Q: The target is holo-[acyl-carrier-protein] synthase: MILGLGNDIVEIKRFDNANLLALAKRVLTPNELNIFGEHKQAIAYLAKRWAAKEAAAKAVGTGIACGVSFQNFEITNDERGKPVLLVSGQAEKILSDLAQGKVVKSLISLSDEQSYAFATVIFESS

The starting binder is a nanobody, numbered sequentially rather than by an antibody scheme: QVQLQESGGGLVQPGGSLRLSCAASGFKFKAIFGSWVRQAPGEGREWVSDILTRSGETFYADSVKGRFTIARDNVKNTLYLLMDSLKSDDTAVYYCARLVVTSLGGSETADIHWGQGTQVTVSS

Computed backbone of the complex, before any changes:
Amino acid sequence: MILGLGNDIVEIKRFDNANLLALAKRVLTPNELNIFGEHKQAIAYLAKRWAAKEAAAKAVGTGIACGVSFQNFEITNDERGKPVLLVSGQAEKILSDLAQGKVVKSLISLSDEQSYAFATVIFESS
Amino acid sequence: QVQLQESGGGLVQPGGSLRLSCAASGFKFKAIFGSWVRQAPGEGREWVSDILTRSGETFYADSVKGRFTIARDNVKNTLYLLMDSLKSDDTAVYYCARLVVTSLGGSETADIHWGQGTQVTVSS
């Protein structure tokens, strides 16, 4: 059963002259900040995480609101380099309630094209 | 806690140079991001420059490009701003900020720390 679907698109250029310190702290988890600090294309990395977490929050049904924050989501990679979405905190609680105690599965796809980062997130229950 | 110590401000003539320093100290932290921000009298804070502490990638506001250089010394946990070709418009209090990850008890947290500011005055 599909519990939610969300997508988001963001223009990477919006980050060129922004206050990146405050934005990175708000959007990225500590684990993601460690990667961000060493990343050769740090702005694109941040833009992809922003799009992914906005999409995830839409798929929860709240957006970044109602206690759901960017910190509730973390994007990692599996052993093949495929993006994996981890959910915690209030977002995890909401999804657990929607699933009525069933296992929640998180599906994510990330893409970027020159000027944009794009993400799609699906949550499903077994 | 992470503490920031700024230094190097002062009075300088137009066309002159200054080097600002911002030393970070504290228990078990990793500095991710370094930033300089300035505030002129009667104005809001203006972003000046950023550096990713590990990769060394740098970013500059258009108003300072070509004149200012941000740098870091990861061994000393010190952030620098080298200011050349100073103009009267550069007169401001300069603040450093660091985004750090602190590891304690198996947990990691991310925090922004600010310096108290150092005055730069460019006067003919």

A: Every structure described here, and every gain, loss or lack of change in binding, is computed rather than measured.

Q: Is the binder weaker or stronger with F59->M, A97->W and V101->Q?

A: Much weaker, by prediction. In the starting binder, F59 in CDR2 rests against target I43, while in CDR3, A97 grazes target L21 and V101 meets target L33. The variant has no reliable bound pose. Crowding by tryptophan or lost nonpolar contact could be responsible, but no single swap can be blamed. The starting design remains the current lead.

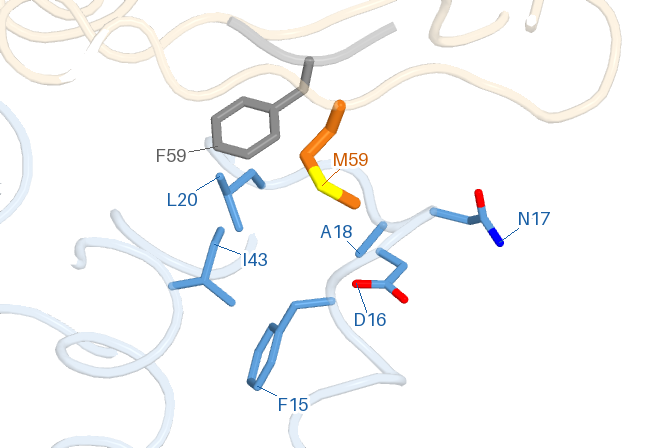
Binder swap F59->M, with the old side chain gray, the new one orange, and target residues including L20 and I43 blue. Dashes in these pictures mark polar contacts in a single prediction; the text goes by what most predictions agree on, which may be fewer bonds.

Q: True or false: compared with the current lead, E108->Q with A110->S changes binding very little.

A: False; predicted binding improves, and both CDR3 swaps are kept. Q108 retains glutamate's contact with target P30 and adds a hydrogen bond to target N34, a natural pairing of amides. A110 only skims target K25, P30 and L33, whereas S110 settles against K25. Either swap could contribute.

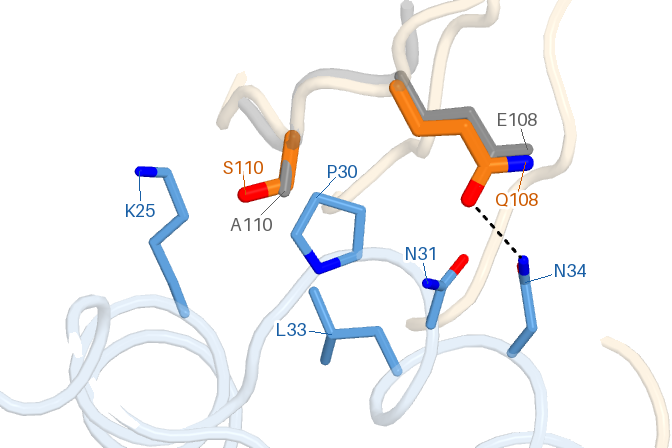
Binder swaps E108->Q and A110->S with target K25, P30, L33 and N34.

Q: Is binding increased, decreased or unchanged by S110->L?

A: Sharply decreased in the prediction, so serine stays. Serine lies against target K25, but with leucine the binder cannot be placed with confidence. The site probably lacks room for a large, branched side chain.

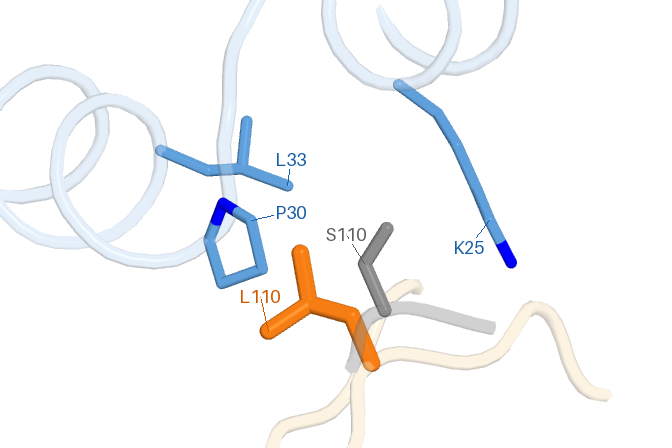
Binder swap S110->L with target K25, P30 and L33.

Q: After F33->V, how well does this binder bind?

A: It is expected to bind better, and V33 joins the current lead. In CDR1, phenylalanine touches target L20, L21 and F36, while valine reaches only L21. Binder L99 also loses its contact with target L21. These losses do not explain the gain, though the rigid ring may be an awkward fit.

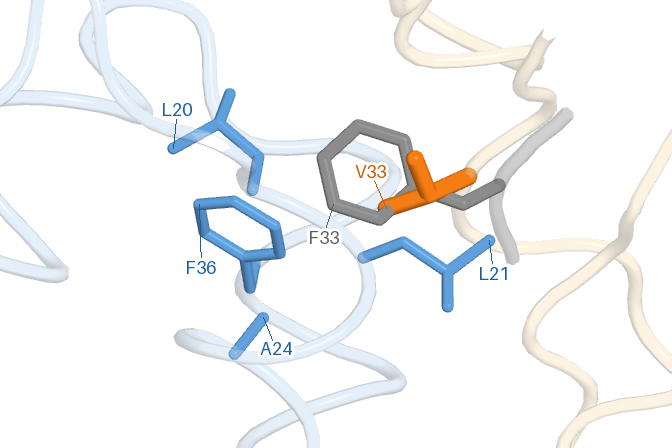
Binder swap F33->V with target L20, L21, A24 and F36.

Q: How does a variant with V33->W, F59->L and L99->G compare with the current lead?

A: It is predicted to fall far short and is dropped. In the current lead, V33 touches target L21, F59 covers target L20 and I43, and L99 in CDR3 spans target A24, K25 and L33. No dependable pose emerges for the variant. Tryptophan may crowd the interface while glycine leaves a hollow, but the effects cannot be separated.

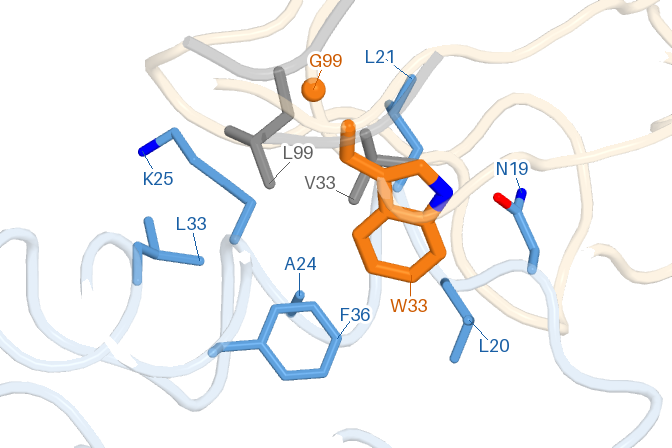
Binder swaps V33->W and L99->G, laid onto the earlier design's pose, with target L20, L21, K25, L33 and F36.

Q: Weaker or stronger: the binder with V33->D, D50->T and F59->L?

A: Far weaker as modelled, so none is kept. Before the swaps, D50 in CDR2 touches target L20 and hydrogen-bonds to its backbone, while V33 and F59 make their nonpolar contacts. Afterward, the binder's placement is uncertain. A charge beside target L21, a broken hydrogen bond or the missing ring could each be costly.

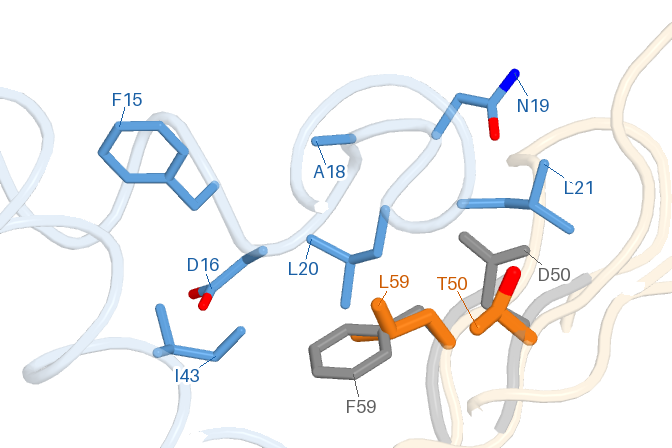
Binder swaps F59->L and D50->T, laid onto the earlier design's pose, with target N19, L20, L21 and I43.

Q: True or false: T109->E makes very little difference to binding.

A: True, according to the prediction, and the current lead keeps T109. Either side chain at this CDR3 position only brushes target P30, so the added charge seems to have little to act on.

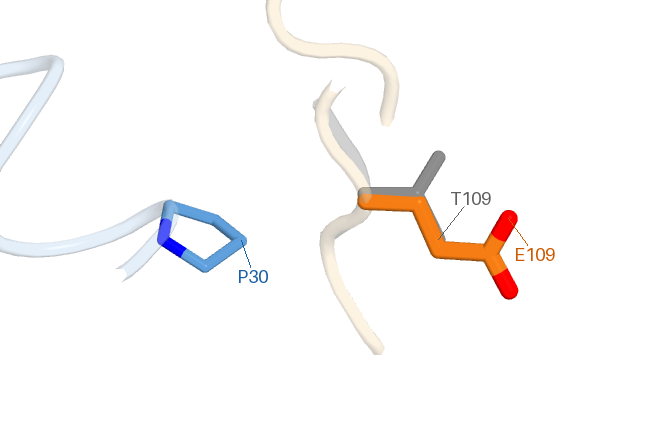
Binder swap T109->E with target P30.

Q: Classify the effect of L52->E on binding as increased, decreased or unchanged.

A: Computed binding is greatly decreased, and the swap is discarded. L52 in CDR2 leans on the ring of target F36, and the glutamate variant finds no convincing pose. Burying a carboxylate against that nonpolar surface would probably strip away its water with little in return.

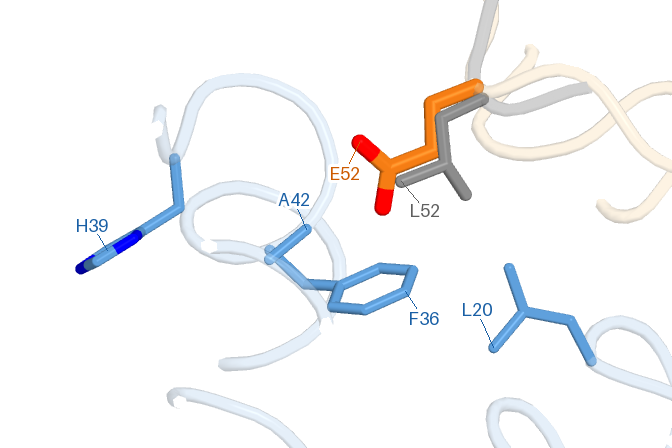
Binder swap L52->E with target L20, F36, H39 and A42.

Q: How well does the binder bind after V33->M, L52->F and R54->K?

A: Better than before, by prediction, and this variant becomes the current lead. Where V33 meets only target L21, flexible M33 also reaches target L20 and F36. F52 keeps leucine's contact with target F36 and extends to G37 and A42. K54 lies against target E38 as arginine does, but adds a salt bridge. Binder L99 also trades target A24 for L21. Broader nonpolar coverage and charge pairing plausibly help, though the credit belongs to the set.

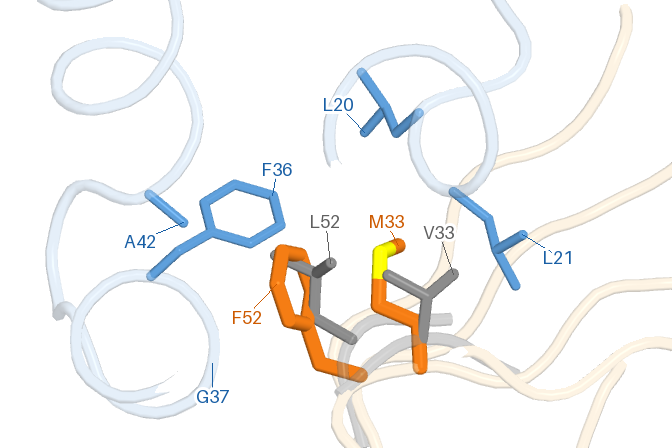
Binder swaps L52->F and V33->M with target L20, L21, F36, G37 and A42.

Q: Evaluate I32->V with F59->H against the current lead.

A: The variant is predicted to roughly match it, so neither swap is adopted. I32 in CDR1 contacts target L33, whereas V32 contacts target F36. H59 preserves phenylalanine's contacts with target L20 and I43, suggesting that another flat ring can serve there.

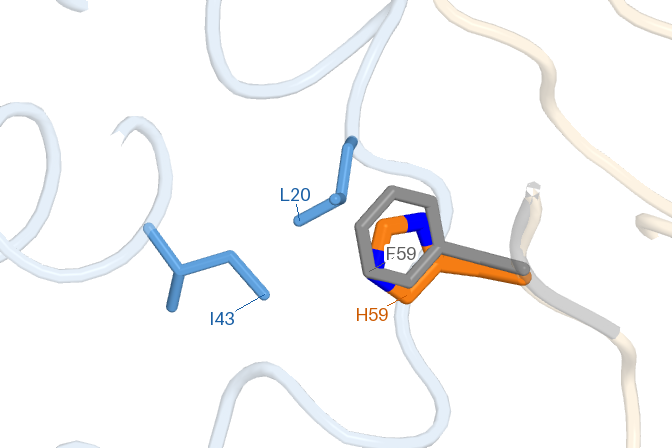
Binder swap F59->H with target L20 and I43.

Q: Does L99->F make the binder weaker or stronger?

A: Much weaker in the model, so leucine stays. Phenylalanine keeps leucine's contacts with target L21, K25 and L33 and adds A24. Meanwhile, binder S110 exchanges its packing against target K25 for a backbone hydrogen bond to it. These contacts do not account for so large a drop; the ring may strain a space that leucine already fills.

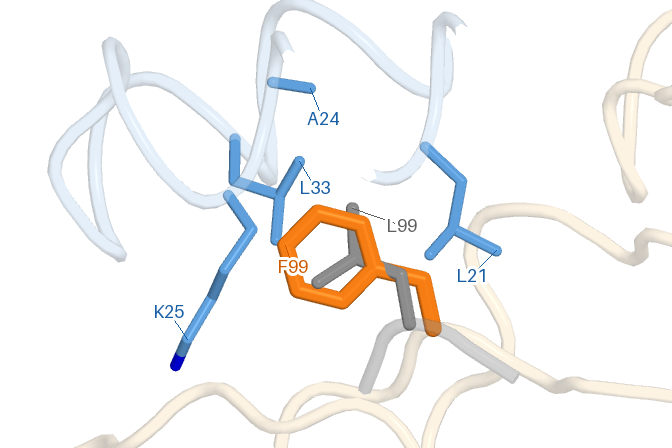
Binder swap L99->F with target L21, A24, K25 and L33.

Q: True or false: relative to the current lead, T109->F changes binding very little.

A: True; computed binding is about the same, and T109 remains. Like threonine, the ring hardly reaches target P30, so this position probably faces mostly solvent. Binder D50 gains a hydrogen bond to the backbone of target L21, without evident benefit.

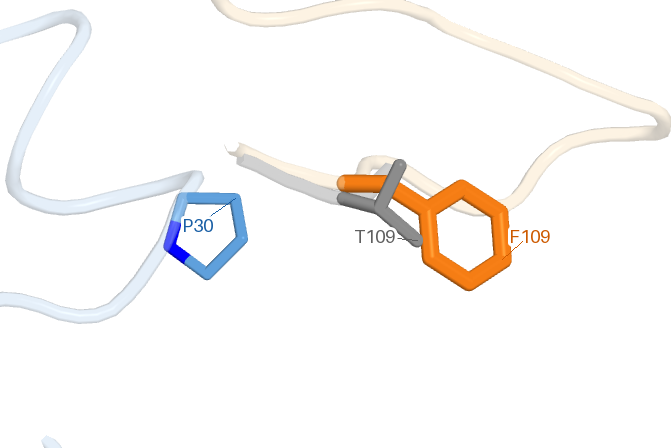
Binder swap T109->F with target P30.

Q: With L99->I and D111->E, is binding increased, decreased or unchanged?

A: Decreased, as predicted, and neither swap is kept. I99 meets target L21, K25 and L33 just as leucine does, and binder residue 111 only grazes K25 in either form. Binder Q108 gains contact with target P30 but loses its hydrogen bond to N34, while binder S110 gains one to target K25. Isoleucine's different branching or the lost bond may matter, but the cause is unresolved.

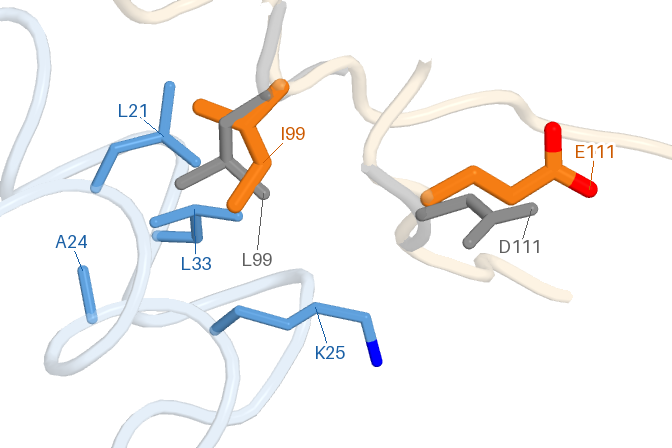
Binder swaps L99->I and D111->E with target L21, A24, K25 and L33.

Q: After M33->F, F52->N and S110->A, how well does this binder bind?

A: It is expected to bind far less well, so the current lead stands. F33 keeps methionine's contacts with target L20, L21 and F36, and A110 still meets target K25. N52 stays against target G37 but gives up the ring's packing with F36 and A42, instead hydrogen-bonding to the backbone of F36 and G37. Binder D50 and E57 gain hydrogen bonds to the target backbone at L21 and A42, respectively, and binder Q108 picks up target P30. The new polar bonds may fail to repay lost nonpolar contact, and F33 may also fit poorly.

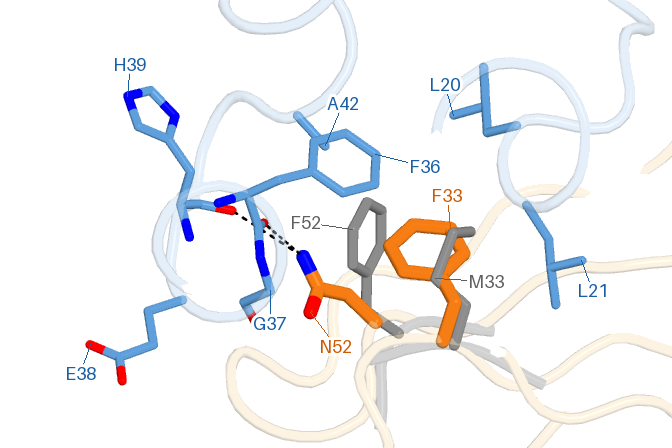
Binder swaps F52->N and M33->F with target L20, L21, F36, G37 and A42.

Q: How does S110->A alone compare with the current lead?

A: It is predicted to perform about equally, and S110 is retained. Both small side chains sit against target K25, so the hydroxyl appears dispensable. This points to the swaps at 33 and 52 for the preceding loss. It also hints that E108->Q drives the earlier gain, although the surrounding sequence differs.

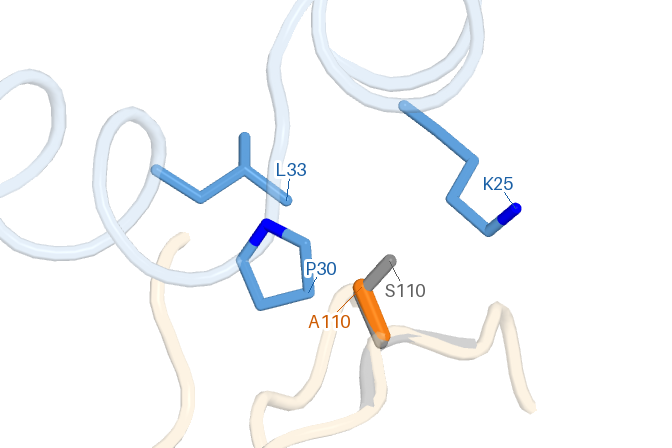
Binder swap S110->A with target K25, P30 and L33.

Q: Which design is best overall?

A: The one carrying F33->M, L52->F, R54->K, E108->Q and A110->S, which has a confidently modelled interface and is predicted to bind far better than the start: QVQLQESGGGLVQPGGSLRLSCAASGFKFKAIMGSWVRQAPGEGREWVSDIFTKSGETFYADSVKGRFTIARDNVKNTLYLLMDSLKSDDTAVYYCARLVVTSLGGSQTSDIHWGQGTQVTVSS

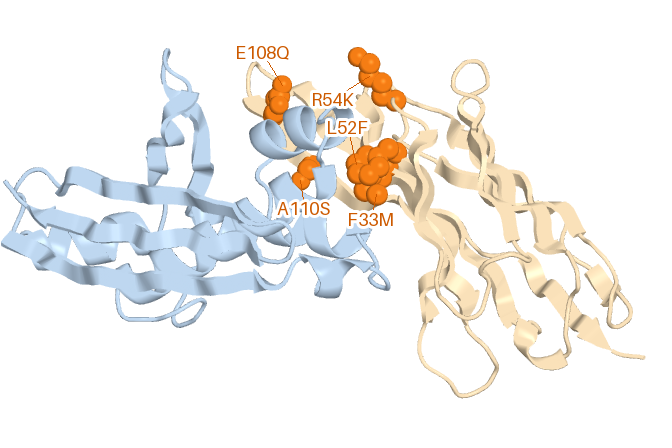
The final complex, with the target pale blue, the binder pale orange, and side chains that differ from the start as orange spheres.

Q: What does this target want from a binder?

A: The predictions favor well-fitted nonpolar side chains against its helices. Binder M33 covers target L20, L21 and F36, binder F52 covers target F36, G37 and A42, and a ring at binder 59 meets target L20 and I43. In CDR3, leucine is preferred at 99, against target L21, K25 and L33, with a small residue at 110.

Around that core, the favored design pairs binder D50 with the backbone of target L20, binder Q108 with target N34, and binder K30 and K54 with target E38. Binder position 109 appears tolerant. The predictions argue against negative charge at binder 52, extra bulk at 99 or 110, and assuming that added contacts or hydrogen bonds mean a better fit.